Reshaping a minibinder against cyanobacterial peptide deformylase

The target was peptide deformylase from Cyanophyceae, possibly a single domain of it: MNNFREIVQLGNPVLREKAQPVTNVHLDSIQLLIEELMAALNPSNGVGIAAPQIGESYRVFILASRPTLRYPQAPTMEAIAIIDPQIIAYSEETVKDWEGCLSVPGIRGFVPRHQAIEVKYLDQQGKLHHQEFTGFVARIFQHEYDHLEGKVFLDRVESMLDIVTEQEYQKQFLQQL

The starting design was a minibinder of 63 residues: MELSEEEKEELRELQEELVSRAIELFRLLINDPGVDPKEIRQQIRGVIEELMANGLDDWFVKI

This is the structural model for those sequences.
Amino acid sequence: MNNFREIVQLGNPVLREKAQPVTNVHLDSIQLLIEELMAALNPSNGVGIAAPQIGESYRVFILASRPTLRYPQAPTMEAIAIIDPQIIAYSEETVKDWEGCLSVPGIRGFVPRHQAIEVKYLDQQGKLHHQEFTGFVARIFQHEYDHLEGKVFLDRVESMLDIVTEQEYQKQFLQQL
Amino acid sequence: MELSEEEKEELRELQEELVSRAIELFRLLINDPGVDPKEIRQQIRGVIEELMANGLDDWFVKI
């Protein structure tokens, strides 16, 4: 049985909305949304996914860091729901690196992100967390947080020259080995 | 072209195996000063080429 939600792509108005706060984490509809996001993430080969990407304009995303080819040292974590997040501080240091997005197929951008962030968020049980994220996890968080603000990674590139097709990205990666 | 559910599962397993191997090779390259970097990079290239030959390049992680 396939319960997969379709990933909306750039051009769908929902990706440009400021997502609504969750009124009550314990509502069955919110718990179902989290389950749908988890299910959509698993087959999509991603490390995060935000509710607007499955057509739901709520301030919820999944954070699911694991080692990748670009970040082989990234920590492995269980996928967690991040609800009503706030980024309350940003490091001065930023790092540029390549990002892709399920909602922007076939394209990657070389995107500056803050190296460290301090955040508050509610988990799936409604518990408040206050913590720092750094490196790749901070990049995922900022990428998914942008979806809640109606932004995609293309809004963050500094120049159109920082955008490539997936095919060129992979070709250049192989050439640099 | 439509793949059976068994064929899709076999490709997922292959992808997981190849990606895991490439990540371990990158970790060796980064963390172990005793390895021959040229040899490790060549092994990484081989793994990535096998992913691409099987049509698995769409399985690169996105954020």

The site centred on a target pocket lined by V47, E99, F136, R139, I140 and H143. The binder's tail ran along the backbone of target N45, V47 and G100 and placed its last residue, I63, in that pocket. The binder's first helix lay against the target loop from P67 to Q73, and its second met target F173, L174 and L177. All structures and changes in binding described here were computed predictions, and none was checked by experiment. Each trial made three swaps in the baseline, the best design up to that point.

Trial 1 made R45D/F60V/K62D and ranked far worse. The variant could not be placed reliably, leaving only the old contacts as evidence. Binder R45 had rested on target L177, F60 had met target Q170, and K62 had formed a salt bridge with target E166. Reversing that charge and shortening all three side chains may have removed too much support.

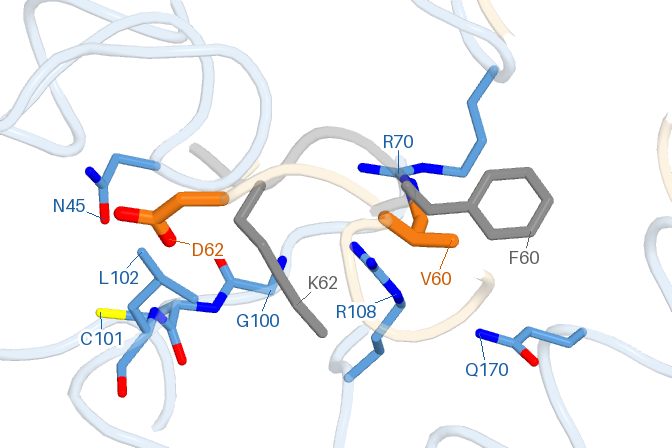
K62D and F60V near target N45, R108 and Q170, with old side chains in gray, new ones in orange and target residues in blue. In every panel, a dashed line is a polar contact in that particular model; the text counts only contacts that most of the models share.

Trial 2, Q15E/R27K/K62H, ranked about level with the baseline and was not kept. Binder H62 lay against target C101 and L102 but lacked the lysine's salt bridge and backbone hydrogen bonds. Binder K27 retained only its packing on target P72, and position 15 had little contact to lose. New packing may have offset the lost bonds.

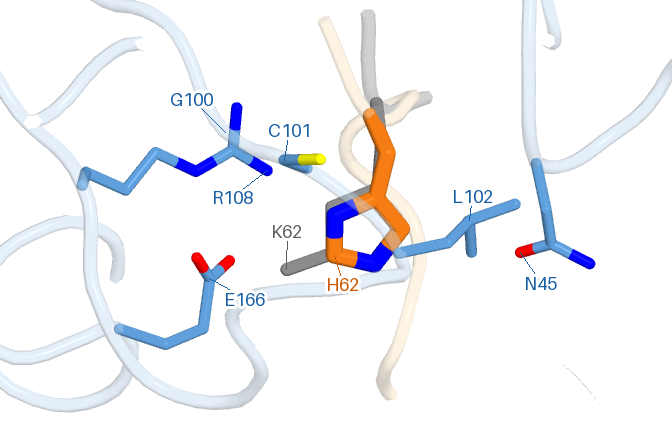
K62H beside target C101, L102 and E166.

In trial 3, D57A/D58T/K62F left predicted binding about the same, and the baseline stayed. Binder A57 still bonded to target Q170, since that hydrogen bond used the backbone. Binder F62 preserved the backbone pairing with target N45 and V47 and covered G100, C101 and L102. A ring here seemed a fair exchange for the salt bridge.

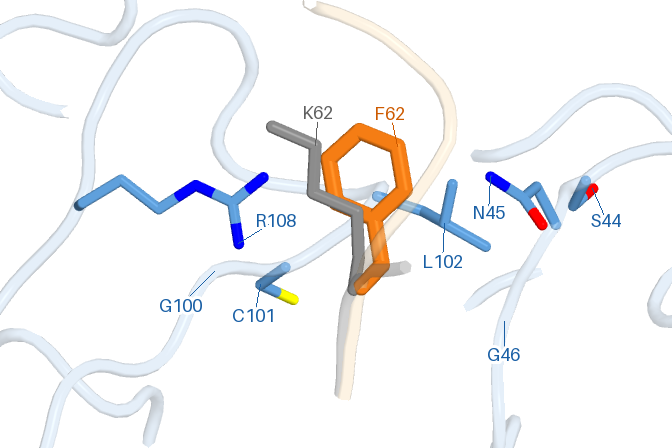
K62F with target N45, G100, C101 and L102.

Trial 4 introduced R45Y/F60Y/I63S, which was predicted to weaken binding. No dependable pose emerged. Binder I63 had nestled among target V47, F136 and I140, and a small polar serine would probably leave those greasy surfaces uncovered, although the two tyrosines may have contributed.

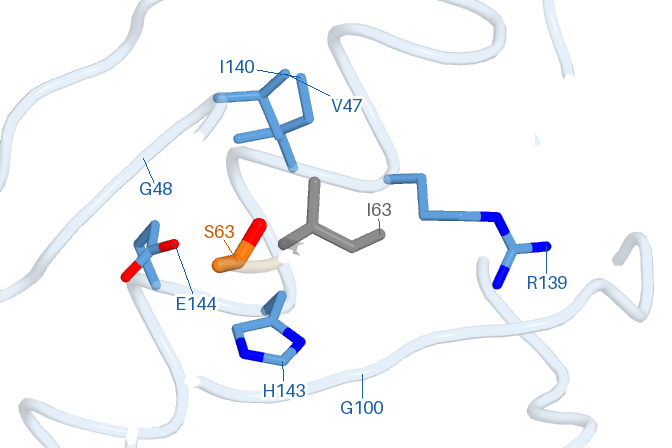
I63S among target V47, R139, I140 and H143.

The swaps of trial 5, I23Y/F26L/R41I, were inferior by the score. Binder I23 had fitted against target P67, T68, L69 and P72, while binder F26 and R41 had both reached target L177. Tyrosine may have been too bulky for the loop, but the new arrangement was too uncertain to tell.

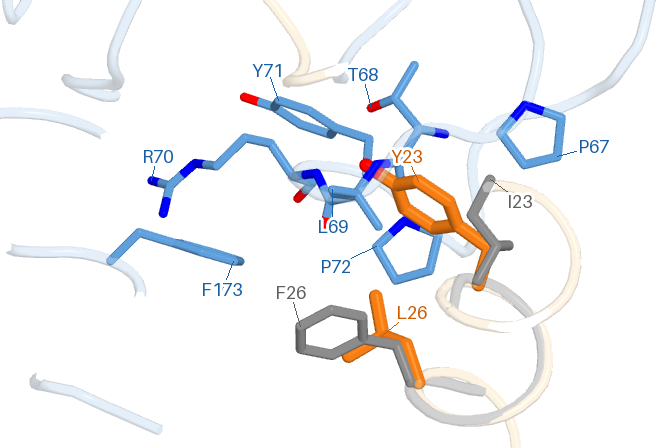
F26L and I23Y, laid onto the earlier design's pose, near target P67, L69, P72 and F173.

Trial 6 tested A22M/I23V/I63V, and the design ranked worse. Its position on the target was unresolved. Each valine removed a carbon from a well-packed isoleucine, while methionine added bulk where binder A22 had only grazed target L69. Even conservative trimming may matter at closely fitted positions.

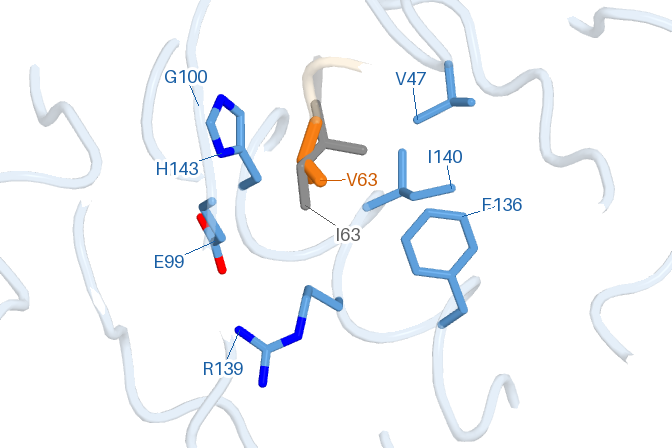
I63V with target V47, F136 and I140.

With I23Q/F26Q/I63D, trial 7 was predicted to bind worse. Three hydrophobic binder residues that had touched the target became polar or charged, and no convincing complex resulted. Burying such groups means stripping away their water, a plausible cost at both the loop and the pocket.

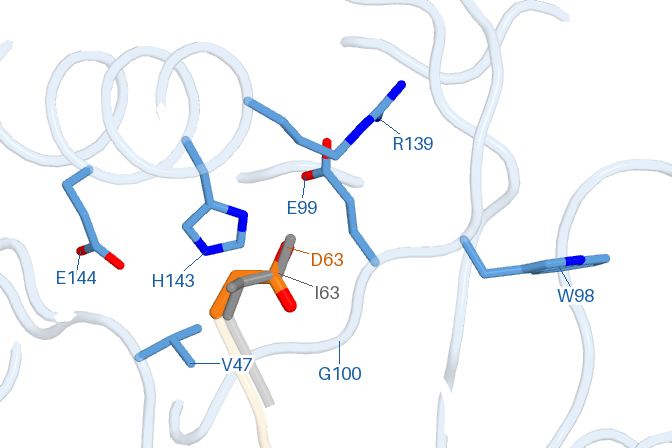
I63D near target E99, R139, H143 and E144.

Trial 8 made I48L/F60E/I63Y and ranked better, becoming the baseline. Binder Y63 kept the isoleucine's pocket packing and its backbone bond to target G100, and now also lay against target H143. Binder E60 reached target R108 and Y169 in place of Q170, while binder L48 touched the same residues as before. Binder K62 gained packing on target C101 and R108 but lost its salt bridge. A fuller pocket and an acid near an arginine could both have helped, and their effects could not be separated.

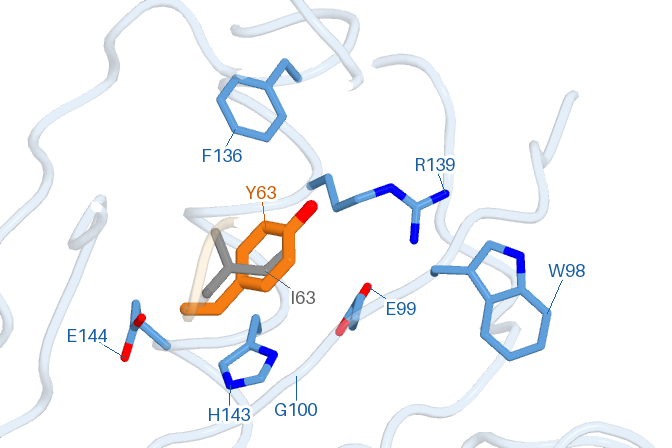
I63Y surrounded by target W98, E99, F136, R139 and H143.

Trial 9, L48Q/D58Q/E60V, was predicted to diminish binding sharply. No trustworthy pose was found. Binder Q58 would have removed a negative charge near target E166, but any relief was evidently outweighed. Likely costs were a polar glutamine facing target F173 and L174, and a short valine where binder E60 had reached target R108 and Y169.

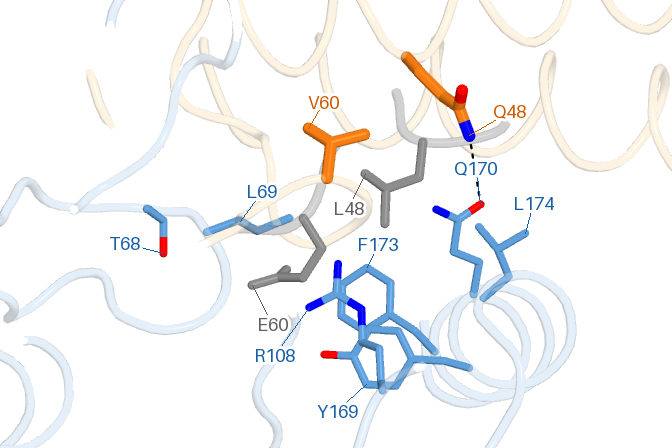
E60V and L48Q with target R108, Y169, F173 and L174.

In trial 10, L48V/W59R/V61W ranked far worse. Binder W59 had spanned target L69, Q170 and F173, and binder V61 had sat against target V47 and T68. The variant had no reliable placement, but arginine probably replaced the broad ring poorly, and tryptophan at 61 may have crowded the approach to the pocket.

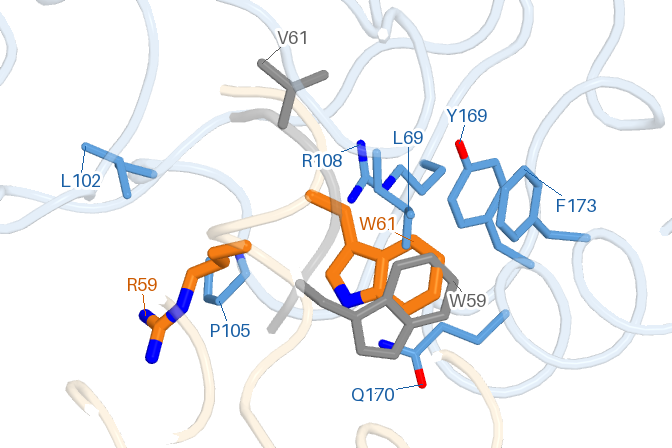
V61W and W59R near target L69, R108, Q170 and F173.

Trial 11 combined Q15H/I44V/R45M and was far inferior by the score. Binder I44 and R45 had both leaned on target L177, and the arginine had donated hydrogen bonds to the backbone of target L174 and L177. Methionine cannot do that, but these peripheral contacts hardly explained so large a drop, and the variant's pose remained uncertain.

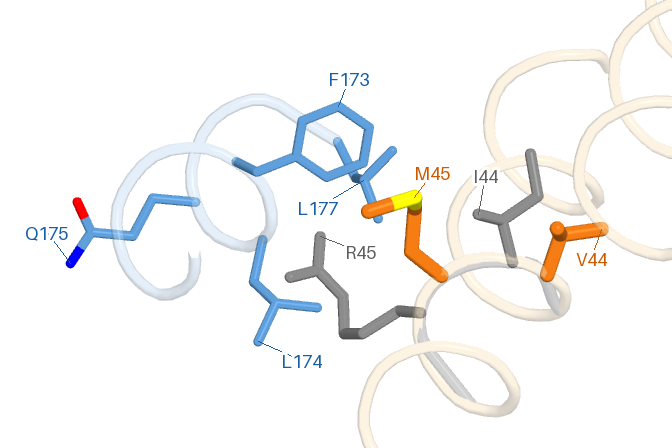
R45M and I44V, laid onto the earlier design's pose, beside target L174 and L177.

Trial 12 introduced F26L/N31E/K62Y, which was predicted to strengthen binding and was carried forward. Binder Y62 kept the backbone pairing and the packing on target G100, C101 and L102, without holding a positive charge beside target R108. Binder L26 stayed on target L69 and P72 but no longer reached F173 or L177, and binder E31 maintained the hydrogen bond to target Q73. Relief of repulsion may have helped, although phenylalanine at 62 had brought no net gain in an earlier setting. F26L had also appeared in trial 5, so a swap in a losing set need not be harmful everywhere.

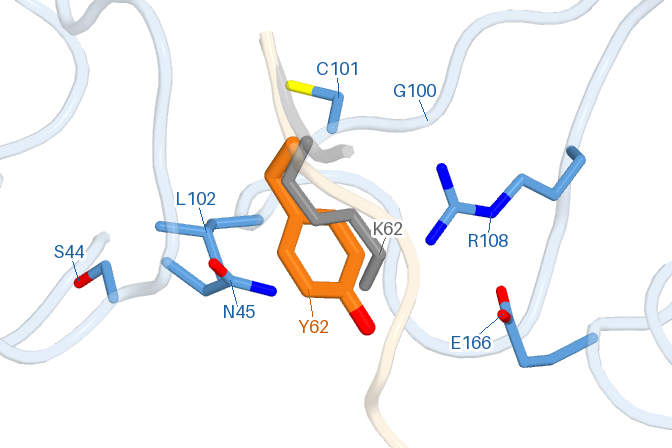
K62Y alongside target G100, C101, L102 and R108.

For trial 13, L26F/I44R/E49D was predicted to bind much worse. The restored binder F26 touched target P72 but not L69, binder R44 put a charged side chain against target L177, and binder D49 made no lasting contact. Binder R27 also lost its packing on target P72, and binder L48 exchanged target F173 for L69 and L177. The larger residues may have disturbed how both helices sat.

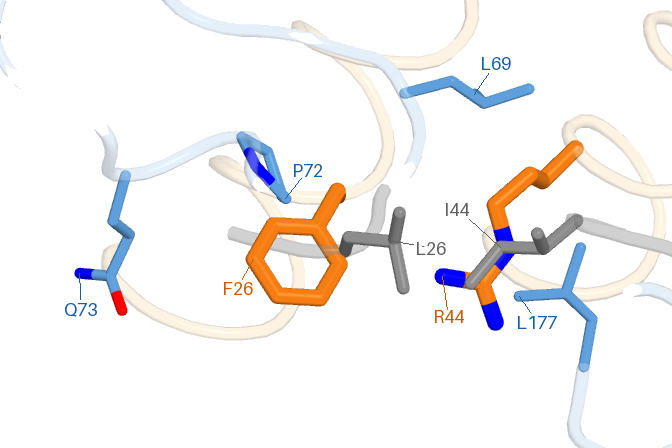
L26F and I44R with target L69, P72 and L177.

Trial 14, R45I/G46A/M52I, was superior by the score and became the baseline. The swapped positions actually lost contact: binder I45 only brushed target L177, I52 left target L174, and A46, like the glycine, had no steady partner. Binder R41 and L48 lost packing too. The gains lay in the tail, where binder W59 added packing on target L174 and a backbone bond to N45, and binder E60 formed a salt bridge with target R70. Alanine favors a helix more than glycine does, so a steadier helix may have seated the tail better, but the contacts did not establish the cause.

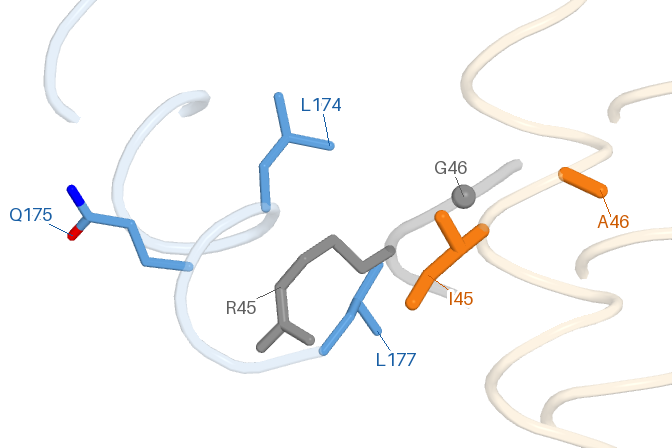
R45I and G46A near target L174, Q175 and L177.

Trial 15 tested I23W/L26R/R41Y and ranked far worse. Binder I23 and L26 had shared the nonpolar surface of target L69 and P72, whereas binder R41 had scarcely reached the target. The model did not settle on a clear pose. A large ring and a new charge probably suited that compact patch poorly.

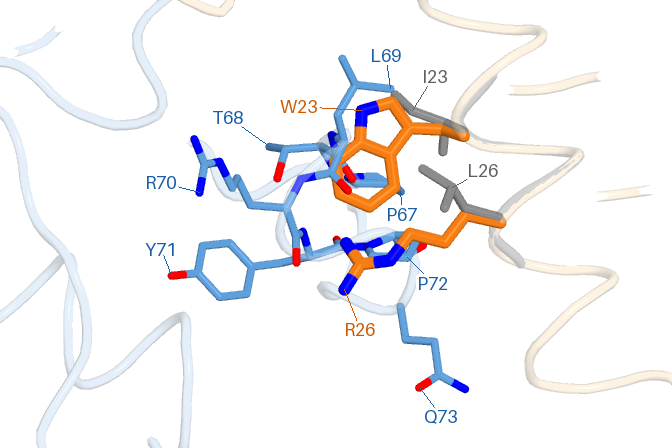
I23W and L26R, laid onto the earlier design's pose, by target P67, T68, L69 and P72.

In trial 16, I30V/W59S/Y62L was predicted to weaken binding greatly. Binder S59 lost all the tryptophan's contacts, and V30 drew back from target Q73. Binder L62 still covered target G100, C101 and L102 but lost R108 and the backbone bond to N45. The whole binder shifted, and its E60 salt bridge broke, suggesting that the aromatic residues had helped hold the tail in position.

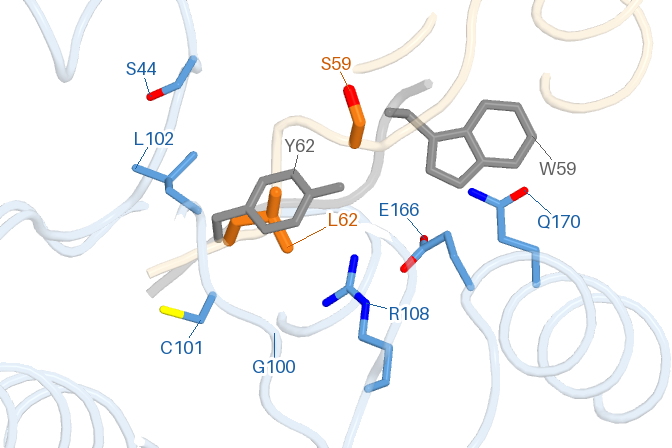
Y62L and W59S with target C101, L102, R108 and Q170.

The swaps of trial 17, L26F/R27N/Y62E, were far inferior by the score. Several new contacts looked attractive: binder E62 formed a salt bridge with target R108, and binder F26 regained target F173 and L177, while binder N27 still bonded to target P72. However, E62 also sat near the acidic target E166, binder W59 lost target N45 and L174, and binder E60 lost its bridge to target R70. A site flanked by both charges may favor a neutral residue.

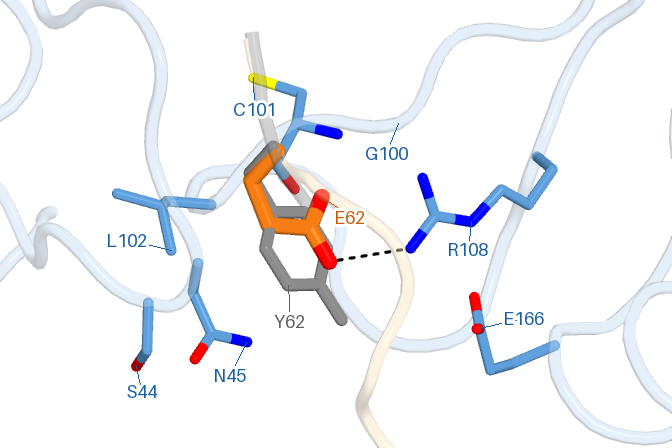
Y62E near target C101, L102, R108 and E166.

Trial 18 made I23V/V61P/Y63I and ranked far worse. Binder V23 kept its loop contacts, and P61 touched more of the target than valine had. Binder I63, however, lacked the tyrosine's packing on target F136 and its hydrogen bond to the backbone of target W98, and the salt bridge from binder E60 disappeared again. A less completely filled pocket or a tail constrained by proline could have been responsible.

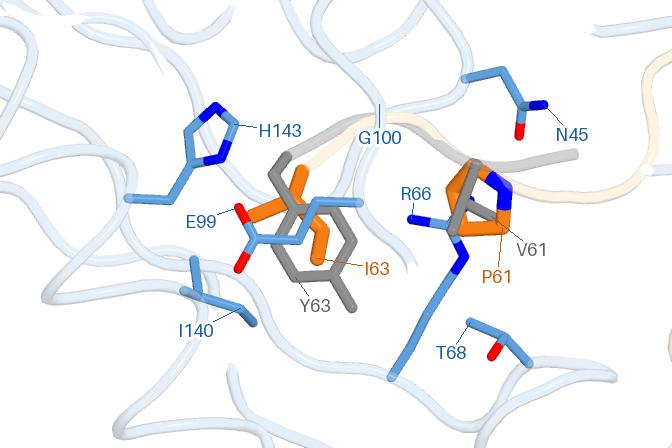
Y63I and V61P among target N45, T68, E99, I140 and H143.

The best design was the one from trial 14, which ranked far better than the start and carried F26L/N31E/R45I/G46A/I48L/M52I/F60E/K62Y/I63Y: MELSEEEKEELRELQEELVSRAIELLRLLIEDPGVDPKEIRQQIIAVLEELIANGLDDWEVYY

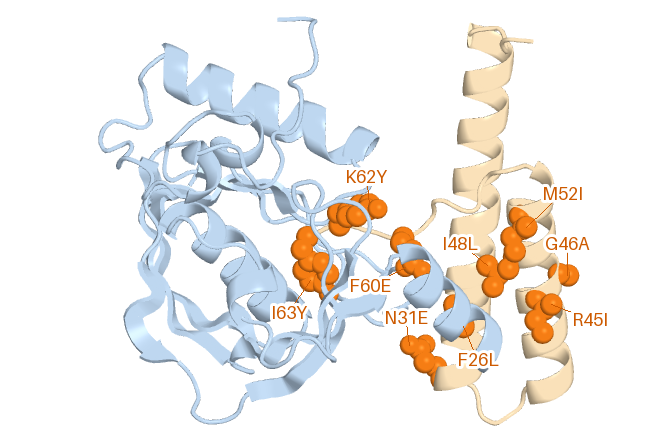
The final complex, with the target in pale blue, the binder in pale orange and side chains that differ from the start as orange spheres.

The predictions favored an interface carried mainly by binder positions 59 to 63, with the tail backbone bonded to target N45, V47 and G100. Because swaps always came in groups, each preference remained an inference. Tyrosine suited position 63, filling the pocket and bonding to target W98. Tyrosine also suited 62, offering a neutral ring to target C101 and L102. The preferred tail had a compact valine at 61, glutamate at 60 within reach of target R70, and tryptophan at 59 across target L69, Q170 and L174.

On the binder's first helix, the predictions favored medium-sized aliphatic residues, I23 and L26, against target L69 and P72, with polar residues at 27 and 31 bonding to target P72 and Q73. The second helix needed little direct contact beyond binder I44 on target L177. The choices to avoid, judging by the lower-ranked designs, were small or acidic residues at 63, acids at 62, tryptophan or proline at 61, valine at 60, loss of the ring at 59, and bulky or polar replacements at 23 and 26.